# A minibinder on the surface of MioC

The binder covers a patch of MioC, a flavodoxin-like bacterial protein, made of a methionine-bearing loop, the helix after it, and a neighbouring cluster of loops and strand ends. It is a 65-residue design with three helices and a C-terminal tail. Every structure and outcome here is a computed prediction, and none comes from an assay.

Target sequence: MEIDLIVGSMMGAAEYVADELEQDLIDKHQVTQHLDADLEELATDGSHIWLVCTSTHGAGDFPDNIQPFVDQLKTQSPDLSQLKYGIIALGSSQYDTFCQAGRNMDKLLTELGAKRIGKRLEIDAEEQPVPEDSALEWLPGWRDELEA

Starting binder: MTKEELKELFNYYADLIFAHPGEVTPESRAAMRAIYKELVRRGWIAEVMKEWKEANPELAELAQQ

Changes are always made in the binder. Each variant is built on, and compared with, the template, meaning the best design so far.

## The helices and the tail

Q: Phenylalanine 10, which grazes target Met11, goes to isoleucine. Arginine 29, which bonds to the target's Met10 backbone and pairs with its Asp64, goes to glutamate. Is this variant worth pursuing?

A: No, it is predicted to bind far worse, and no reliable placement emerges. Glutamate may repel target Asp64, though either change could be responsible.

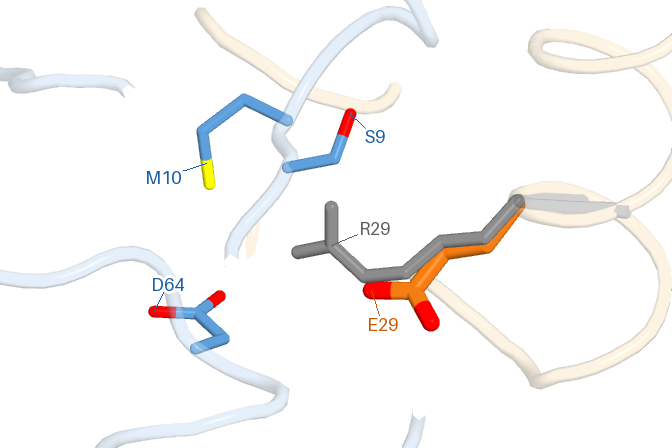
Arginine 29 to glutamate, laid onto the earlier pose near target Met10 and Asp64, with the old side chain gray, the new one orange and target residues blue. Throughout, dashed lines are the polar contacts of just the one model drawn; the description keeps to bonds found in a majority of the models.

Q: Tyrosine 36, lying against target Gly12, Ala13 and Tyr16, goes to lysine. Glutamine 65, against target Leu90 and Gly91, goes to methionine. Would this be preferred over the template?

A: No, the prediction strongly favors the template. The variant finds no convincing pose, perhaps because lysine cannot replace a flat ring over small residues, but the changes are not separated.

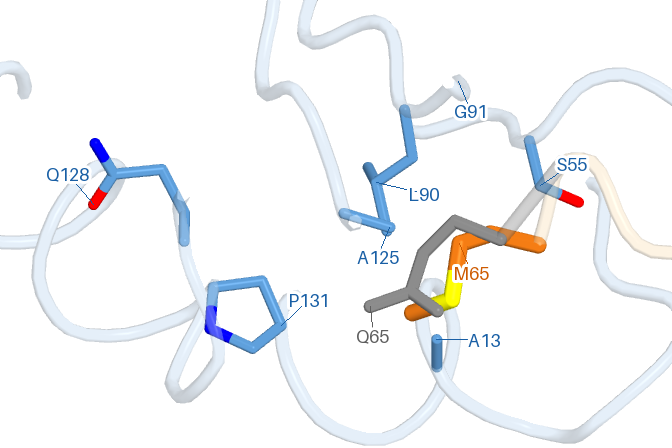
Glutamine 65 to methionine, with target Leu90, Gly91 and Ala125.

Q: Arginine 29, partner of target Met10 and Asp64, goes to phenylalanine. Is the predicted effect on affinity positive, negative or null?

A: Essentially null, so the template stays. The ring rests on target Met10. Either the salt bridge matters little or nonpolar contact makes up for it.

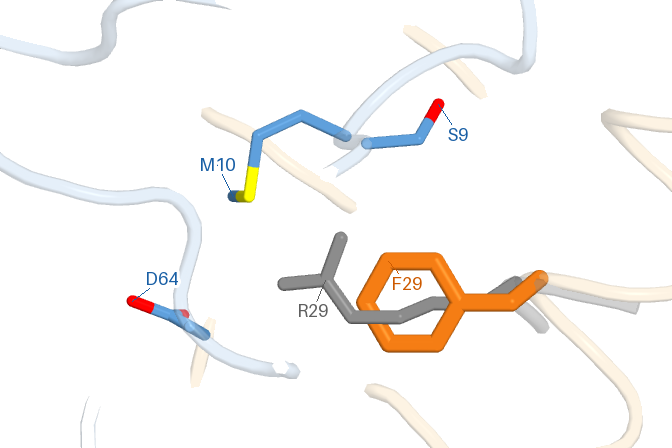
Arginine 29 to phenylalanine, with target Ser9, Met10 and Asp64.

Q: Glutamate 61, which touches target Tyr95 and bonds to it through the backbone, goes to isoleucine. Does predicted binding go up, down or stay flat?

A: About flat, and the change is not kept. Both interactions survive, and binder Leu62 now touches target Gly58. The acid seems dispensable, as suits a bond made by the main chain.

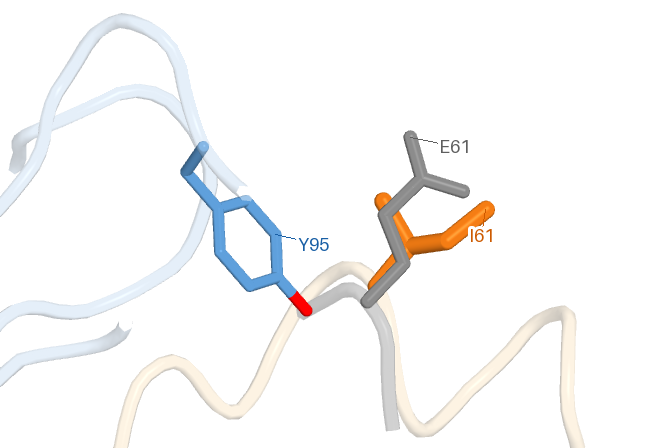
Glutamate 61 to isoleucine, with target Tyr95.

Q: Valine 40, against target Tyr16, goes to phenylalanine. Alanine 60, whose backbone bonds to target Tyr95, goes to leucine. Is this worth pursuing?

A: No, modelled binding is worse, with no dependable pose. Both changes add bulk, and either might crowd the interface.

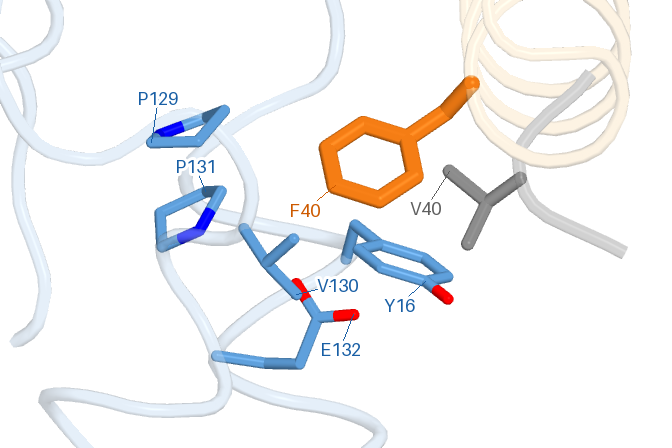
Valine 40 to phenylalanine, with target Tyr16, Pro131 and Glu132.

Q: Methionine 32, against target Met11, goes to glutamate. Arginine 33, salt-bridged to target Glu15, goes to tyrosine. Would this be preferred over the template?

A: Yes, it is predicted to bind better and becomes the template. Tyr33 spreads over target Gly12, Glu15 and Tyr16, and hydrogen-bonds to the Glu15 and Tyr16 backbones and to Asp19, which loses its salt bridge with binder Lys37. Glu32 still touches target Met11, though near the like charge of Glu15. A ring offering both surface and a hydroxyl plausibly suits this helix, but the credit belongs to the pair.

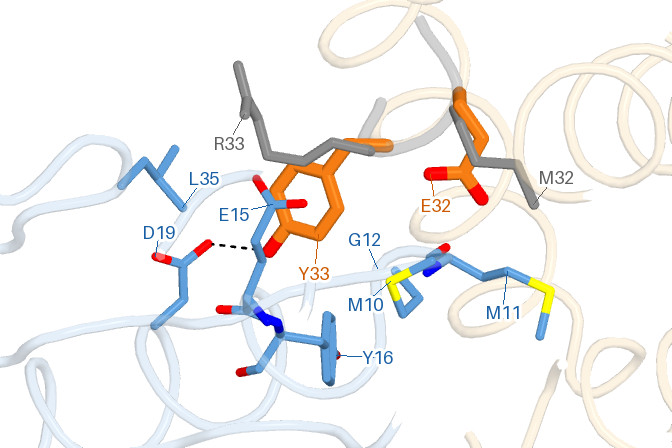
Arginine 33 to tyrosine and methionine 32 to glutamate, with target Met11, Glu15, Tyr16 and Asp19.

## Around target Tyr95 and Met11

Q: Glutamine 64 goes to alanine. It sits among target Thr56, Gly91 and Tyr95, bonding to the backbones of Ser92, Thr97 and Cys99 and to the Thr97 side chain. Is the predicted effect positive, negative or null?

A: Strongly negative. Alanine keeps only contact with target Tyr95, and binder Gln65 loses contacts too. A methyl group cannot hydrogen-bond, so the amide probably anchors the tail.

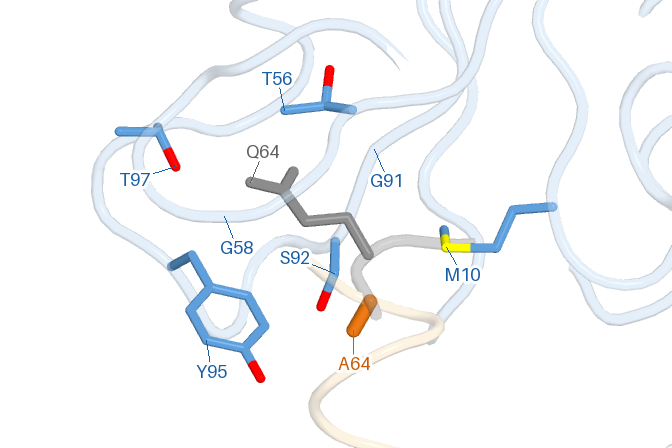
Glutamine 64 to alanine, with target Thr56, Ser92, Tyr95 and Thr97.

Q: Alanine 60, which began with a backbone bond to target Tyr95, goes to tyrosine. Is predicted binding up, down or flat?

A: Far down. The ring meets target Tyr95 and bonds to Glu126, but binder Gln64 loses its hold on target Gly91, Ser92 and Cys99. Bulk here seems to buy new contacts by displacing more valuable ones.

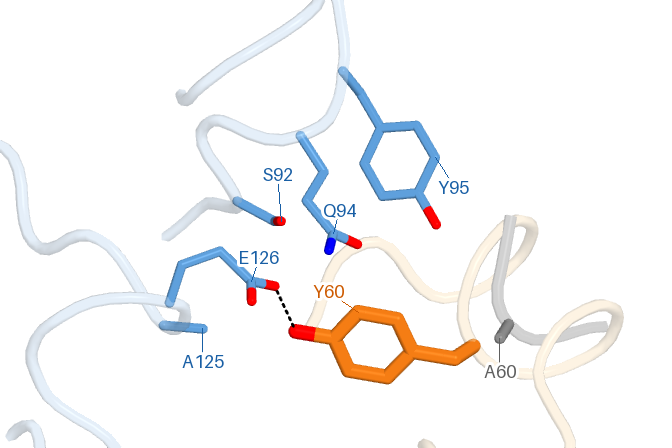
Alanine 60 to tyrosine, with target Ser92, Tyr95 and Glu126.

Q: Glutamate 32, on target Met11 and near Glu15, returns to methionine. Valine 40, on target Tyr16, goes to alanine. Is this worth pursuing?

A: Not for binding, which is predicted to be about unchanged, so the template stays. Both positions keep their packing partners, while binder Tyr33 shifts from target Asp19 toward Ser9. This hints that Tyr33 supplied the earlier gain, though the change at 40 clouds the comparison.

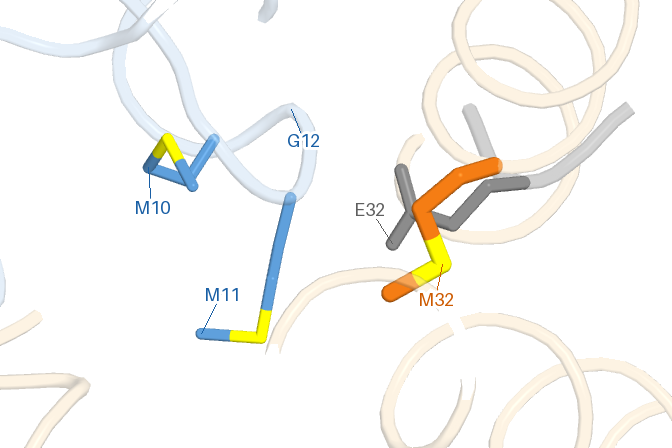
Glutamate 32 to methionine, with target Met10, Met11 and Gly12.

Q: Tyrosine 36, over target Gly12, Ala13 and Tyr16, goes to phenylalanine. Lysine 53, just reaching target Glu126, goes to proline. Would this be preferred over the template?

A: No, the template is expected to bind far better, and the variant's placement is uncertain. Proline may disrupt the third helix, though the lost hydroxyl could also matter.

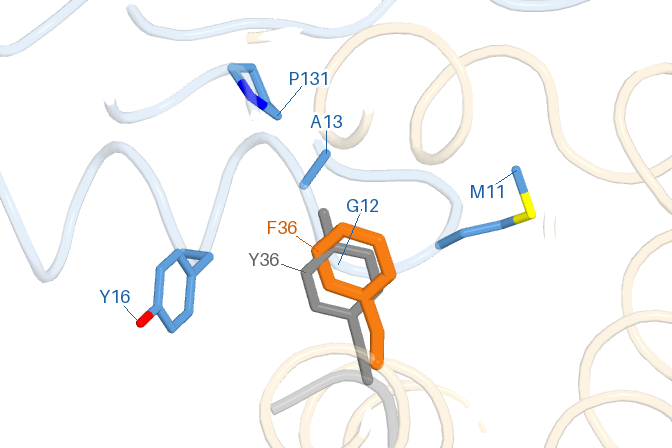
Tyrosine 36 to phenylalanine, laid onto the earlier pose by target Gly12, Ala13 and Tyr16.

## The tail's path across the loops

Q: Leucine 62, which touches target Gly58 and shares a backbone hydrogen bond with it, goes to phenylalanine. Is the predicted effect positive, negative or null?

A: Strongly negative, with no trustworthy pose. A rigid ring may not fit where the two backbones come so close.

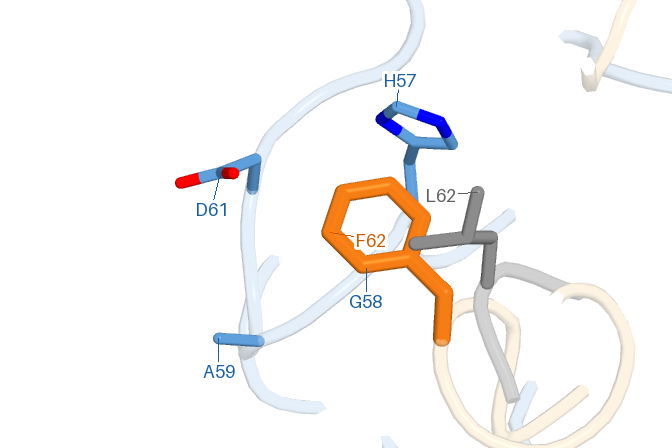
Leucine 62 to phenylalanine, laid onto the earlier pose by target His57 and Gly58.

Q: Glutamate 61, against target Tyr95, goes to proline. Alanine 63, brushing target Met11, goes to valine. Is predicted binding up, down or flat?

A: Up, and this becomes the template. Both new residues bond to target Tyr95 through their backbones, and binder Gln64 adds a bond to the target's Gly58 backbone. Proline and valine both restrict the main chain, so together they may hold the tail in a suitable shape.

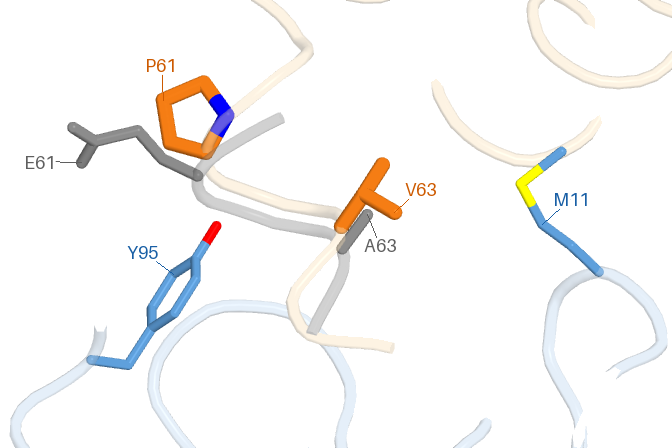
Glutamate 61 to proline and alanine 63 to valine, with target Met11 and Tyr95.

Q: Methionine 49, against target Met11, goes to tyrosine. Glutamine 64, hydrogen-bonded into the target's loops, goes to glutamate. Is this worth pursuing?

A: No, computed binding is far worse. Tyr49 still meets target Met11, but Glu64 merely skims Thr56. Glutamate carries a charge and lacks the amide's hydrogen-bond donor, which makes it the likelier cause.

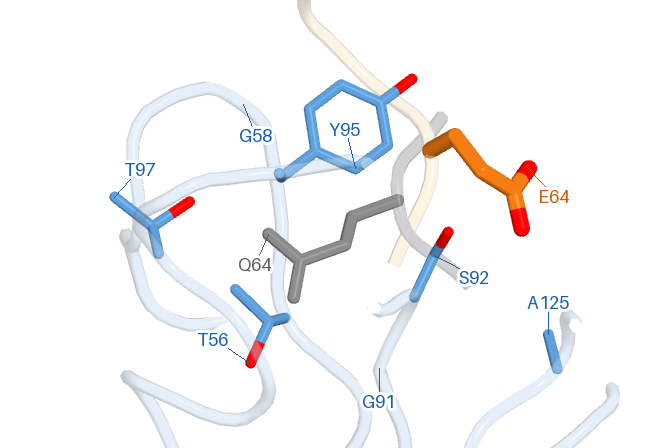
Glutamine 64 to glutamate, with target Thr56, Gly58, Ser92 and Thr97.

## The helical face and the tail's tip

Q: Lysine 37, against target Tyr16, goes to alanine. Would this be preferred over the template?

A: Yes, predicted binding improves, and it becomes the template. Alanine still reaches target Tyr16, and binder Leu62 gains contact with target His57, while binder Tyr33 and Tyr36 each give up a little. The contacts do not clearly explain the gain. Having lost its salt bridge, the long lysine may have offered little.

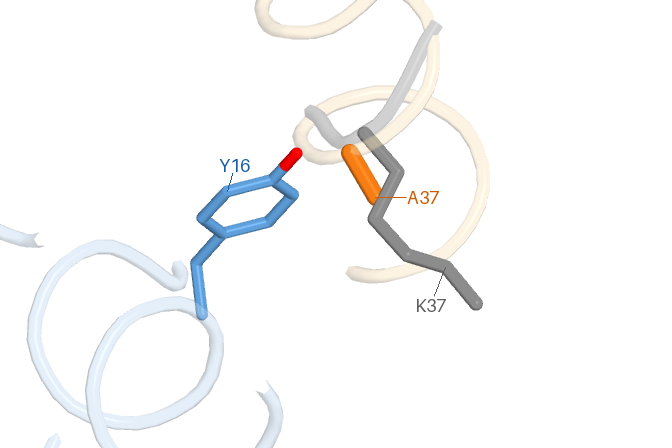
Lysine 37 to alanine, with target Tyr16.

Q: Phenylalanine 10, now resting on target Met11, goes to lysine. Arginine 29, now scarcely reaching target Asn65, goes to histidine. Is the predicted effect positive, negative or null?

A: Strongly negative. Lys10 bonds to the target's Met11 backbone and His29 to its Glu15, but binder Ile17 leaves Met11 and the tail loses bonds to target Gly58 and, from Pro61, to Tyr95. Putting a charge into the greasy cluster around Met11 may be the cost, although it is not tested alone.

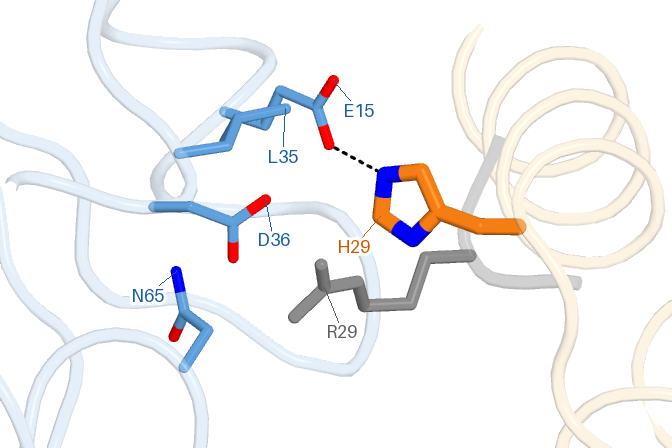
Arginine 29 to histidine, with target Glu15 and Asn65.

Q: Valine 40, on target Tyr16, goes to tyrosine. Glutamine 64, bonded to target Gly58, Ser92, Thr97 and Cys99, goes to leucine. Is predicted binding up, down or flat?

A: Down. Tyr40 adds a bond to target Glu132, but Leu64 touches only Gly91. Binder Gln65 takes up bonds to target Gly58 and Ser92, apparently an incomplete substitute.

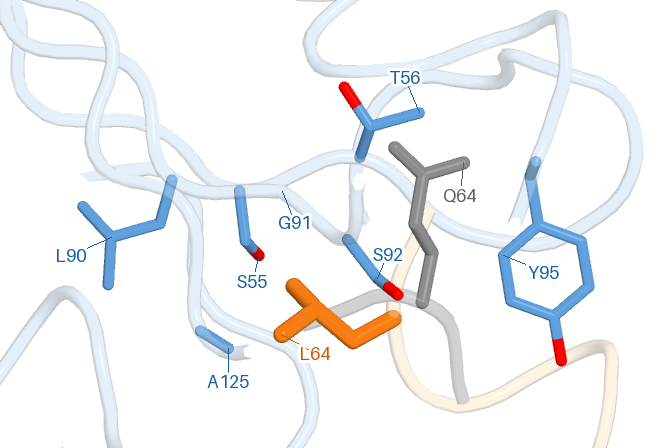
Glutamine 64 to leucine, with target Gly91, Ser92 and Tyr95.

Q: Tyrosine 36, over target Met11, Gly12 and Ala13, goes to phenylalanine. Glutamine 64, in the same polar site, goes to valine. Is this worth pursuing?

A: No, it is expected to bind far worse. Phe36 keeps tyrosine's contacts, whereas Val64 retains only target Gly91. The missing amide is again the main suspect.

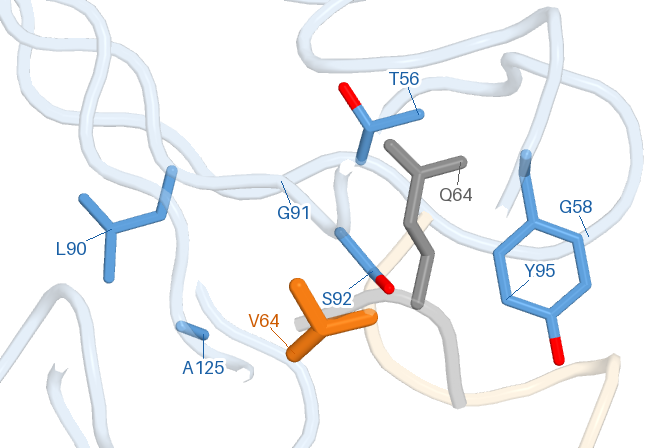
Glutamine 64 to valine, with target Thr56, Gly91, Ser92 and Tyr95.

Q: Tyrosine 33, spanning target Gly12, Glu15, Tyr16 and Asp19, goes to histidine. Glutamine 65, against target Leu90, Gly91 and Ala125, also goes to histidine. Would this be preferred over the template?

A: No, the prediction favors the template by far. His33 keeps the bond to target Asp19 but loses Gly12 and the Tyr16 backbone bond, and His65 touches only Ala125. Either loss of coverage could account for it.

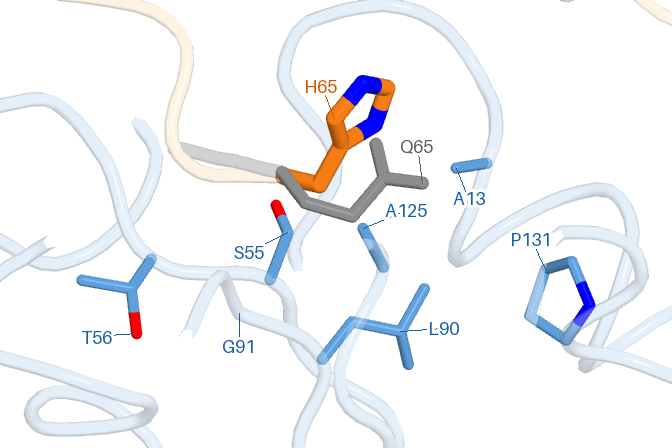
Glutamine 65 to histidine, with target Leu90, Gly91 and Ala125.

Q: Glutamate 32 goes to histidine and methionine 49 to arginine, both at positions touching target Met11. Is the predicted effect positive, negative or null?

A: Negative. Both still touch Met11, and His32 bonds to its backbone, but binder Ile17 loses Met11 and binder Tyr33 loses target Gly12 and its Tyr16 backbone bond. Together the changes may unsettle the packing.

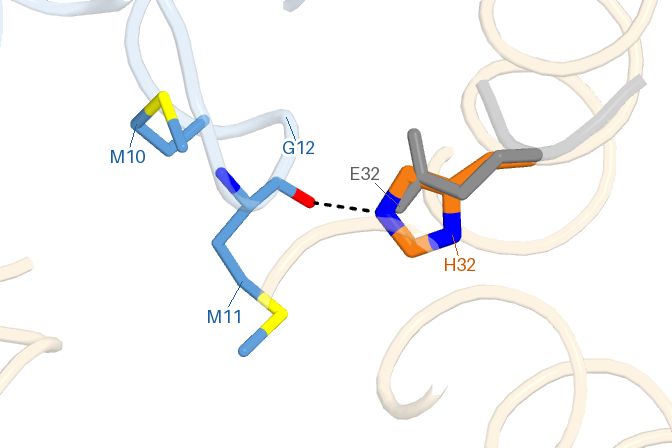
Glutamate 32 to histidine, with target Met10, Met11 and Gly12.

## What the MioC surface asks for

The best design is the template carrying Glu32, Tyr33, Ala37, Pro61 and Val63. It is predicted to bind far better than the start, with a confidently modelled interface.

Final binder: MTKEELKELFNYYADLIFAHPGEVTPESRAAEYAIYAELVRRGWIAEVMKEWKEANPELAPLVQQ

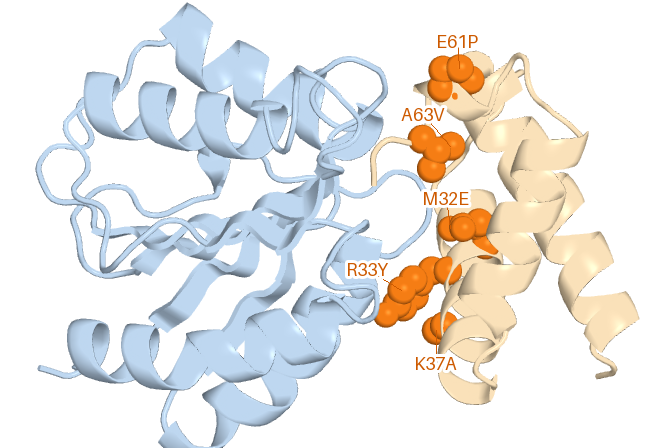
The final complex, with the target pale blue, the binder pale orange and side chains that differ from the start as orange spheres.

The predictions favor glutamine at binder position 64, where its amide bonds to the target's Gly58, Ser92, Thr97 and Cys99. Every variant replacing it fares worse, though only alanine is tested alone. Around it, they favor a small residue at 60, Pro61 with Val63 beside target Tyr95, leucine at 62 and, less certainly, glutamine at 65.

On the helices, they favor a mostly nonpolar cradle for target Met10 and Met11, built from Phe10, Ile17, Phe18 and Met49, with Glu32 or methionine at its edge. Tyr33 and Tyr36 lay rings along the start of the target's helix, and small side chains at 37 and 40 suffice against its Tyr16. The starting salt bridges appear dispensable.

The predictions argue against aromatic bulk at 60 or 62 and, more tentatively, against positive charge at 10 or 49. Above all, they disfavor new contacts that come at the expense of Gln64's hydrogen bonds.